Engineer: The site features a serine flanked by aspartate and leucine, on a Streptomyces carrier domain-containing protein. The target is: MTMTTTQLEQQILDHLREQYAAPPESTPETTFEALEYDSLVVVELSLSLGKMYAVELEDAEIKEAGSAAGLAALLLAKGVTGVTG

The starting minibinder is: SKEEKNKELRAEFRKLYKEGRKKLKKAIKKGDEEKFERELKFLRKERKKYIKRLLEESDSEEQRKRVEYIFSVVREELDEFEREMERRRKGRRR

The two are predicted to dock like this:
Amino acid sequence: MTMTTTQLEQQILDHLREQYAAPPESTPETTFEALEYDSLVVVELSLSLGKMYAVELEDAEIKEAGSAAGLAALLLAKGVTGVTG
Amino acid sequence: SKEEKNKELRAEFRKLYKEGRKKLKKAIKKGDEEKFERELKFLRKERKKYIKRLLEESDSEEQRKRVEYIFSVVREELDEFEREMERRRKGRRR
């Protein structure tokens, strides 16, 4: 099963809402700066998303991605296809 | 559960650190060396305290490595604040 960009964006956004206080009006385009995420949140995201999707993520990559949409693109570029099994 | 307590402790530190970063930035902007040193010392102490508490609530090597890595990033950031204050001090004493 291969995930679309939109499905991946929604998974990441749900994670932000559930674990990092992203408000319900946030979208995949809402920036981490708008969410007021600091360096500690960025580090935690690199670890939690790395575990969730079984990829290695650097803090700098999280910062450059800048949003759930950017993270989805990053993960797809790293070969994340969702559940394969 | 230990995982729930670990999550609560991390959230607690995130809130404390967010406020601490604001105080450090404000002290640098104002050139208030005494408040900067006091807040920096406080945050370094809290970092060490929370590492100990989090490791006590960790039940796997993976969790311990995660805690250590997260807080190493905090340590590096605090060190960068200290370097930033030093650069500002030199710039103001021309």
């Amino acid at each position: 099963m291969t995930m679309t960009t939109t499905q991946l964006e929604q998974q990441i956004l749900d994670h932000l809402r559930e674990q990092y206080a992203a408000p319900p009006e946030s979208t995949p385009e809402t920036t981490f700066e708008a969410l007021e995420y600091d360096s500690l949140v960025v580090v935690e995201l690199s670890l939690s998303l790395g575990k969730m999707y079984a990829v290695e993520l650097e803090d700098a990559e999280i910062k450059e991605a800048g949003s759930a949409a950017g993270l989805a693109a990053l993960l797809l570029a790293k070969g994340v296809t969702g559940v394969t099994g | 559960s230990k995982e729930e307590k670990n999550k609560e402790l991390r959230a607690e530190f995130r809130k404390l650190y967010k406020e601490g970063r604001k105080k450090l930035k404000k002290a640098i902007k104002k050139g208030d060396e005494e408040k900067f040193e006091r807040e920096l010392k406080f945050l370094r102490k809290e970092r060490k305290k929370y590492i100990k508490r989090l490791l006590e609530e960790s039940d796997s090597e993976e969790q311990r490595k995660r805690v250590e890595y997260i807080f190493s990033v905090v340590r590096e950031e605090l060190d960068e604040f200290e370097r930033e204050m030093e650069r500002r001090r030199k710039g103001r004493r021309r």

Analyst: That is the target's Ser39, on a helix facing binder helices 1 and 3. All structures and binding outcomes here are computed, not measured.

Engineer: The first design changes binder Tyr17, which rests on target Leu40, and Glu77, which hydrogen-bonds to target Ser39. Which way does binding move with Tyr17Arg and Glu77Ser?

Analyst: Downward, in the prediction, and no reliable pose emerges. Arginine may cover leucine poorly, or serine may fall short of Ser39.

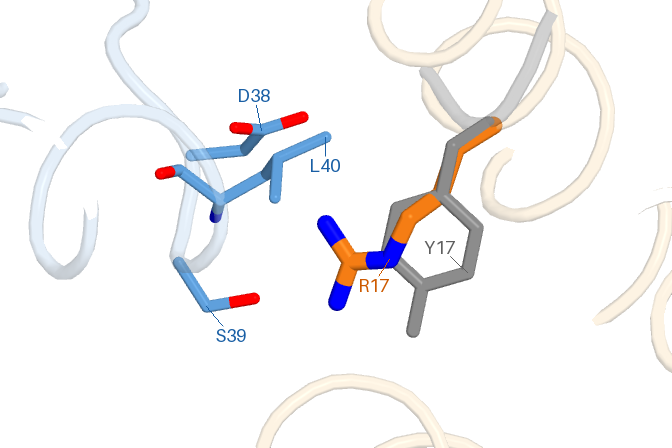
Tyr17Arg overlaid on the earlier pose, with the old side chain gray, the new orange, and target Asp38, Ser39 and Leu40 blue. These views use one predicted model apiece and draw its polar contacts as dashes; the description keeps to bonds found in a majority of the models.

Engineer: Binder Lys18 forms a salt bridge with target Glu36, and Glu62, on helix 3, grazes target Lys51. Where do Lys18His and Glu62Leu land?

Analyst: Below the incumbent, our best design so far, with the predicted docking uncertain. Both remove a charge facing its opposite, which may matter.

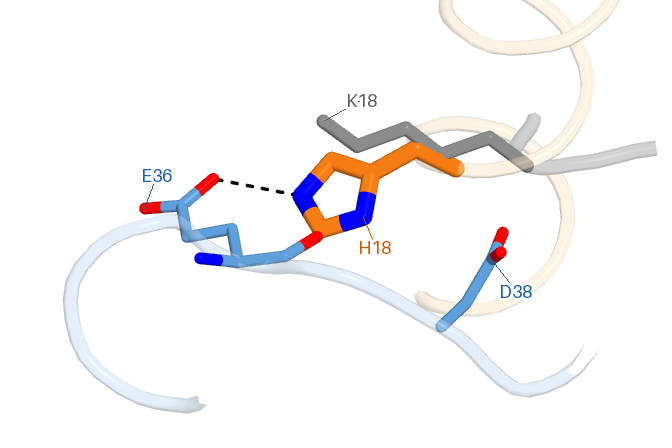
Lys18His beside target Glu36 and Asp38.

Engineer: Phe13 and Tyr17, on helix 1, both lean on target Leu40. Do Phe13Leu and Tyr17Phe tighten or loosen the complex?

Analyst: They loosen the modelled complex, leaving no dependable pose. Ring size or the hydroxyl may count, beyond hydrophobicity alone.

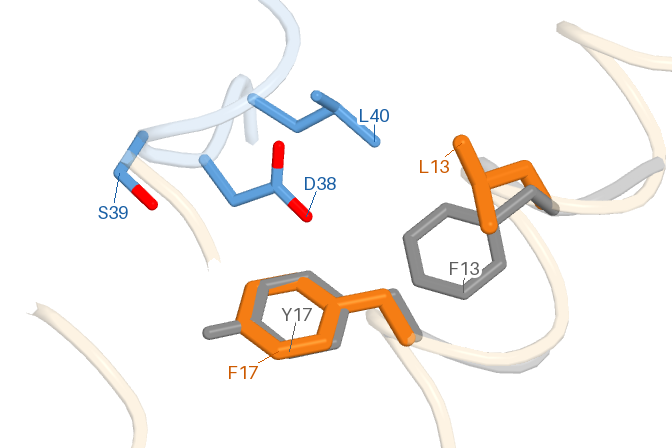
Phe13Leu and Tyr17Phe overlaid on the earlier pose, near target Asp38, Ser39 and Leu40.

Engineer: Also on helix 1, Lys7 hydrogen-bonds to target Gln19 and Arg10 pairs with target Glu44. Is binding lower or higher after Lys7Ser and Arg10Asn?

Analyst: Predicted lower, with placement unresolved. Short, neutral side chains probably cannot replace those long-reaching polar contacts.

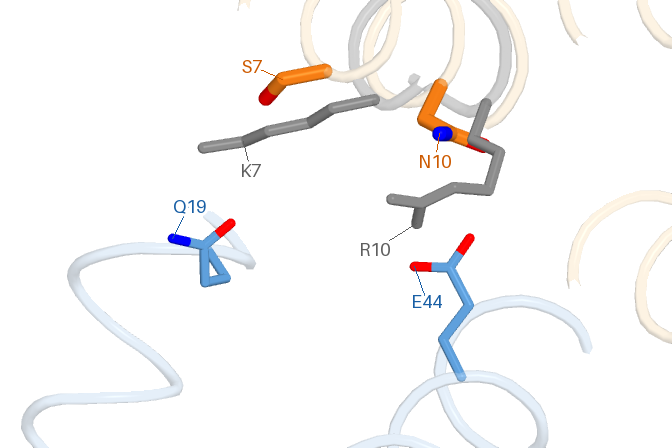
Lys7Ser and Arg10Asn with target Gln19 and Glu44.

Engineer: Back to the residues facing target Glu36 and Lys51: do Lys18Leu and Glu62Leu make a stronger or weaker binder?

Analyst: A weaker one, computationally, without a trustworthy pose. Both losing pairs share Glu62Leu, but both also surrender the Glu36 salt bridge, so the cause stays open.

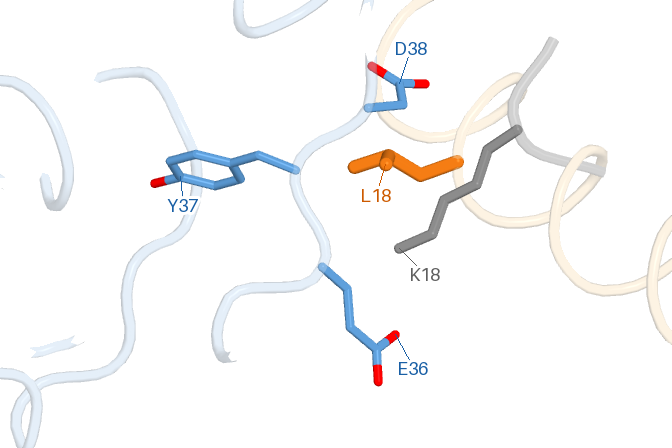
Lys18Leu near target Glu36, Tyr37 and Asp38.

Engineer: Which way do Phe13Asn and Tyr17Lys, replacing the rings on target Leu40, move binding?

Analyst: Predicted binding deteriorates, and the docking is unclear. Polar replacements presumably shelter leucine poorly.

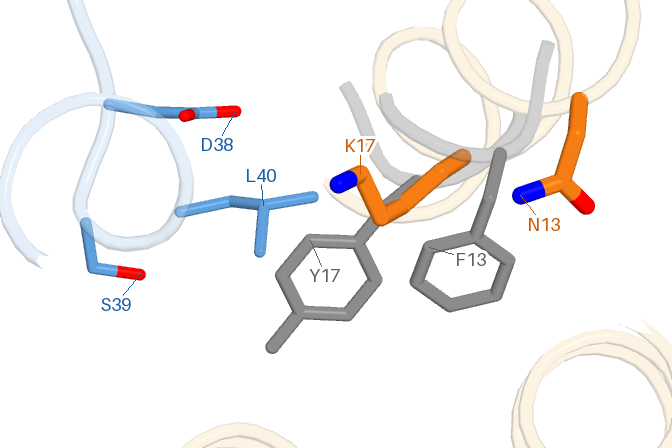
Phe13Asn and Tyr17Lys overlaid on the earlier pose, beside target Asp38, Ser39 and Leu40.

Engineer: On helix 3, Val73 touches target Val43, and Glu77 bonds to target Ser39. Where do Val73Ile and Glu77Asp land?

Analyst: Below the incumbent in the prediction, with no settled pose. Isoleucine might crowd Val43, though the pair prevents assigning blame.

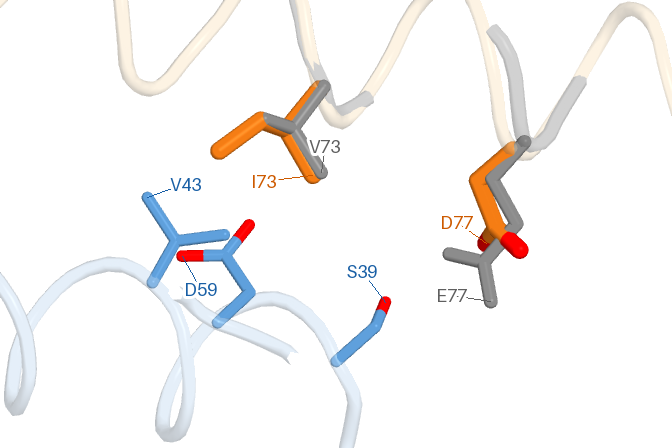
Val73Ile and Glu77Asp overlaid on the earlier pose, with target Ser39, Val43 and Asp59.

Engineer: Arg14, on helix 1, lies against target Tyr20 and Leu40 and bridges to Glu44. Ile70, on helix 3, meets target Val43 and Leu47. What do Arg14His and Ile70Val do?

Analyst: They loosen the modelled complex, and its geometry is doubtful. Both shorten side chains, plausibly costing packing and a charge pair.

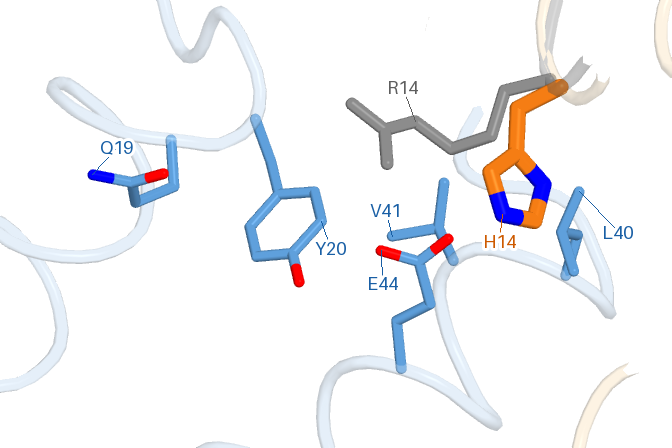
Arg14His overlaid on the earlier pose, near target Tyr20, Leu40 and Glu44.

Engineer: On helix 3, Arg66 touches target Leu47 and sits near Lys51, while Arg92 has no lasting contact. Is binding lower or higher after Arg66Asp and Arg92Lys?

Analyst: Predicted much higher, so this becomes the incumbent. Asp66 keeps Leu47 and forms a salt bridge with Lys51. Binder Tyr69 gains a hydrogen bond to target Asp59, Ile70 reaches Glu44, and Val74 meets Leu40. Lys92 remains uninvolved. Turning repulsion into attraction is the likely explanation, although neither change appears alone.

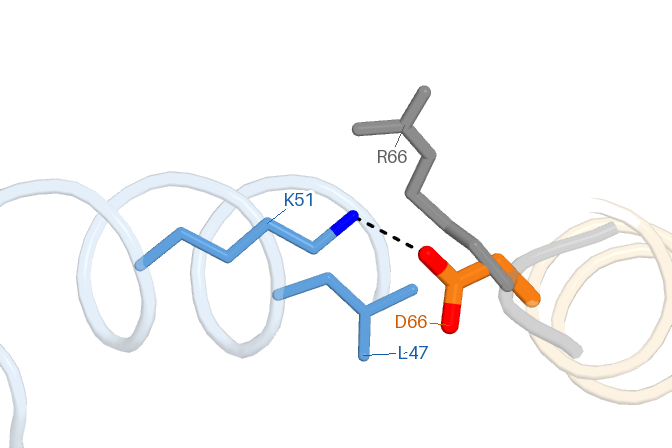
Arg66Asp with target Leu47 and Lys51.

Engineer: Lys22, on helix 1, brushes target Glu36, and Glu62 brushes Lys51. Stronger or weaker with Lys22Arg and Glu62Lys?

Analyst: Weaker, as modelled. Neither new residue holds a contact, and binder Asp66 loses its bridge to Lys51. A positive charge nearby may disturb that pairing.

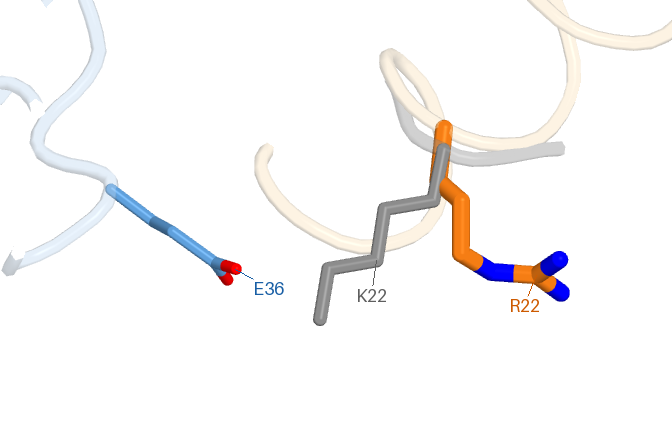
Lys22Arg near target Glu36.

Engineer: Binder Asp66 contacts target Leu47 and Lys51, and Tyr69 contacts Val43 and Asp59. Which way with Asp66Ile and Tyr69Asp?

Analyst: Sharply downward in the prediction. Ile66 retains only Leu47, and Asp69 scarcely reaches Val43 and Leu47. Binder Ile70 shifts from those two to Leu40. Glu62 picks up Lys51, but that apparently cannot offset the disrupted packing.

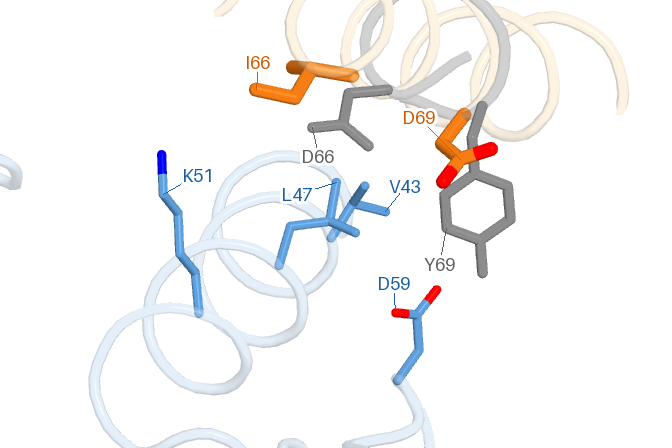
Asp66Ile and Tyr69Asp with target Val43, Leu47, Lys51 and Asp59.

Engineer: On helix 3, Val73 sits on target Ser39 and Val43, and Val74 on Leu40. Where do Val73Ala and Val74Ile land?

Analyst: Far below the incumbent in predicted binding. Ile74 keeps Leu40 and binder Glu62 gains a bridge to Lys51, but Ala73 hardly reaches Val43. Alanine may leave a gap, or isoleucine may fit awkwardly.

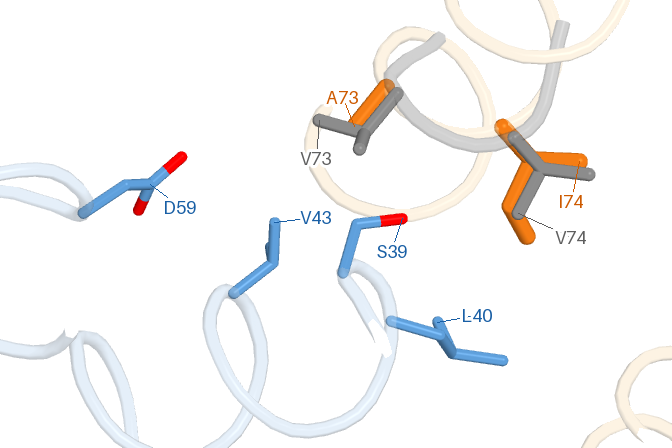
Val73Ala and Val74Ile near target Ser39, Leu40 and Val43.

Engineer: Binder Lys18 now only skims target Leu35, Glu36 and Asp38, while Tyr69 touches Val43 and bonds to Asp59. Do Lys18His and Tyr69Lys tighten or loosen things?

Analyst: They tighten the modelled complex, and both carry forward. His18 settles against Glu36, and Lys69 keeps Val43 without the Asp59 bond. Binder Glu62 bridges to Lys51, while Val74 leaves Leu40. Lysine's long chain may cover Val43 where aspartate cannot. Lys18His loses earlier with another partner and background, so its own contribution is unclear.

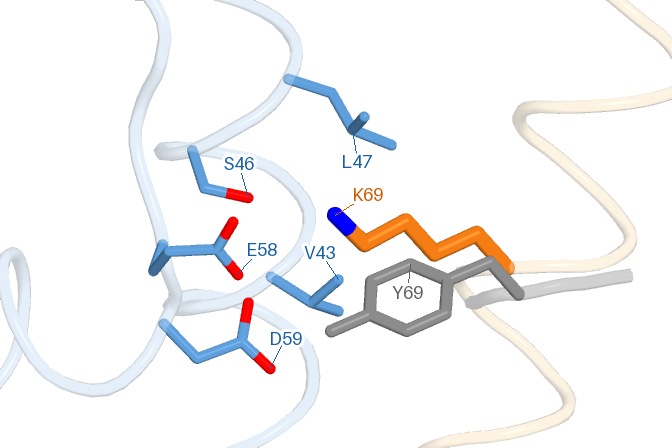
Tyr69Lys with target Val43, Glu58 and Asp59.

Engineer: Binder Arg14 contacts target Tyr20, Leu40, Glu44 and the Gln19 backbone, and Glu62 pairs with Lys51. Lower or higher after Arg14Phe and Glu62Asp?

Analyst: Predicted binding is far lower, with no credible pose. Phenylalanine cannot supply arginine's salt bridge or hydrogen bond, and aspartate shortens the reach toward Lys51. Either could contribute.

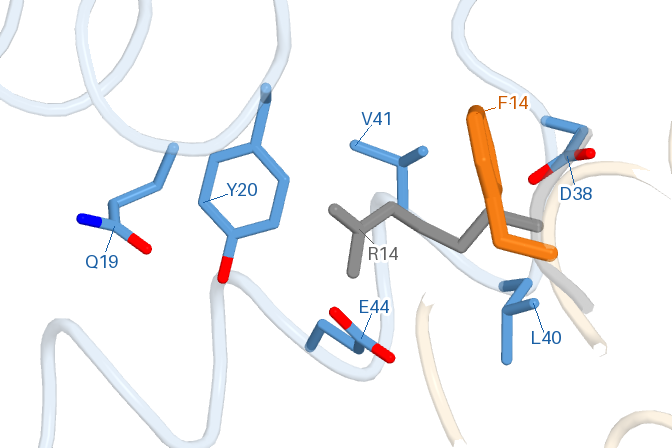
Arg14Phe near target Gln19, Tyr20, Leu40 and Glu44.

Engineer: Arg21, on helix 1, lies against target Asp38, and Glu77 bonds to Ser39. Stronger or weaker with Arg21Asn and Glu77Asp?

Analyst: A stronger predicted binder, and the new incumbent. Asn21 only grazes Asp38, while Asp77 keeps the hydrogen bond and nestles against Ser39. Binder Tyr17 gains Asp38, Val73 gains Ser39, and Arg14 gains Val41. Shorter side chains may allow closer seating, though Glu77Asp loses alongside Val73Ile in the starting background.

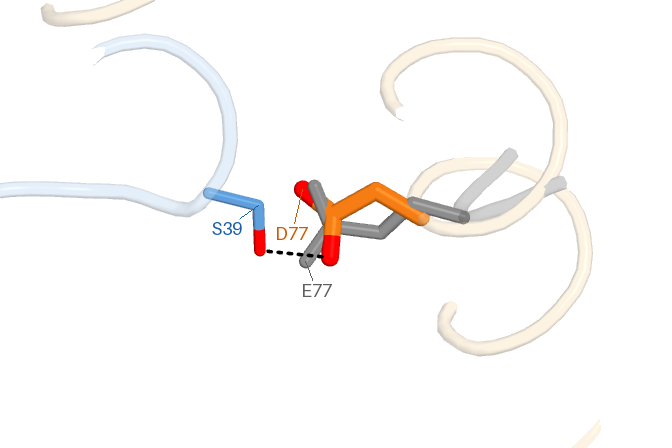
Glu77Asp with target Ser39.

Engineer: Binder Arg14 touches target Tyr20, Leu40 and Val41 and pairs with Glu44. Asp66 touches Leu47 and pairs with Lys51. Which way with Arg14His and Asp66Tyr?

Analyst: Steeply downward, as computed. His14 keeps only Leu40, and Tyr66 touches Leu47 and hydrogen-bonds to Glu44. Both salt bridges vanish, as does binder Arg10's to Glu44, which probably outweighs the new bond.

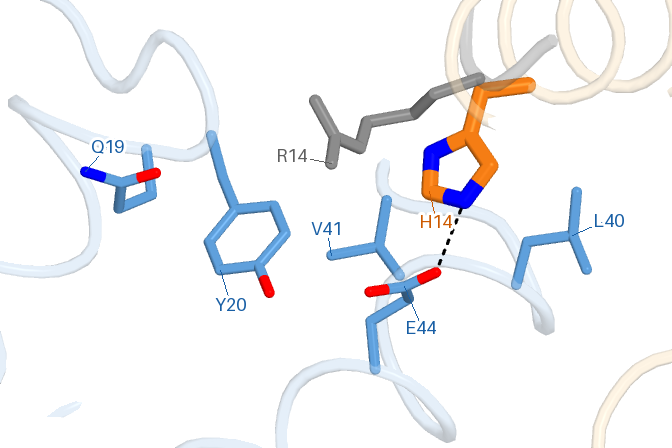
Arg14His near target Tyr20, Leu40, Val41 and Glu44.

Engineer: Which design is best overall?

Analyst: The one carrying Lys18His, Arg21Asn, Arg66Asp, Tyr69Lys, Glu77Asp and Arg92Lys. It has a confidently modelled interface and far better predicted binding than the start. Its sequence is: SKEEKNKELRAEFRKLYHEGNKKLKKAIKKGDEEKFERELKFLRKERKKYIKRLLEESDSEEQRKDVEKIFSVVREDLDEFEREMERRRKGKRR

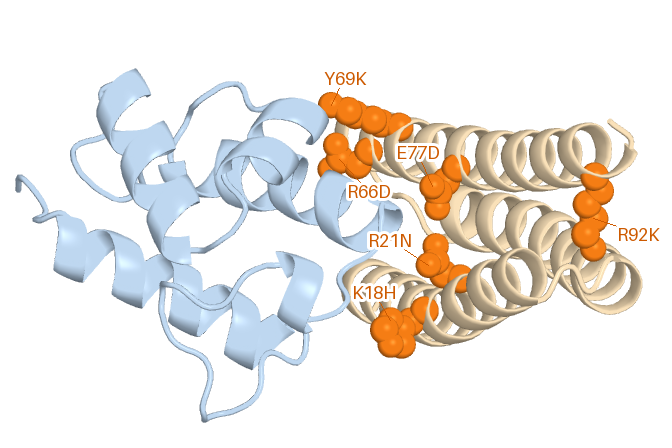
The final complex, with the target pale blue, the binder pale orange, and changed side chains as orange spheres.

Engineer: What does this target want from a binder?

Analyst: The predictions favor hydrophobic cover for target Leu40, Val43 and Leu47. Binder Phe13, Tyr17 and Val74 supply it at Leu40, while Ile70, Val73 and the long chain of Lys69 cover Val43, with Ile70 also reaching Leu47.

Around that patch, they favor complementary charges: binder Arg10 and Arg14 for target Glu44, and Asp66 for Lys51. At the edge, binder Asp77 hydrogen-bonds to Ser39 and His18 rests against Glu36.

They disfavor positive charge near target Lys51, replacing binder Arg14 or the aromatic rings over Leu40, and shrinking Ile70 or Val73. Since the changes come in pairs, these preferences are inferred, not established for single residues.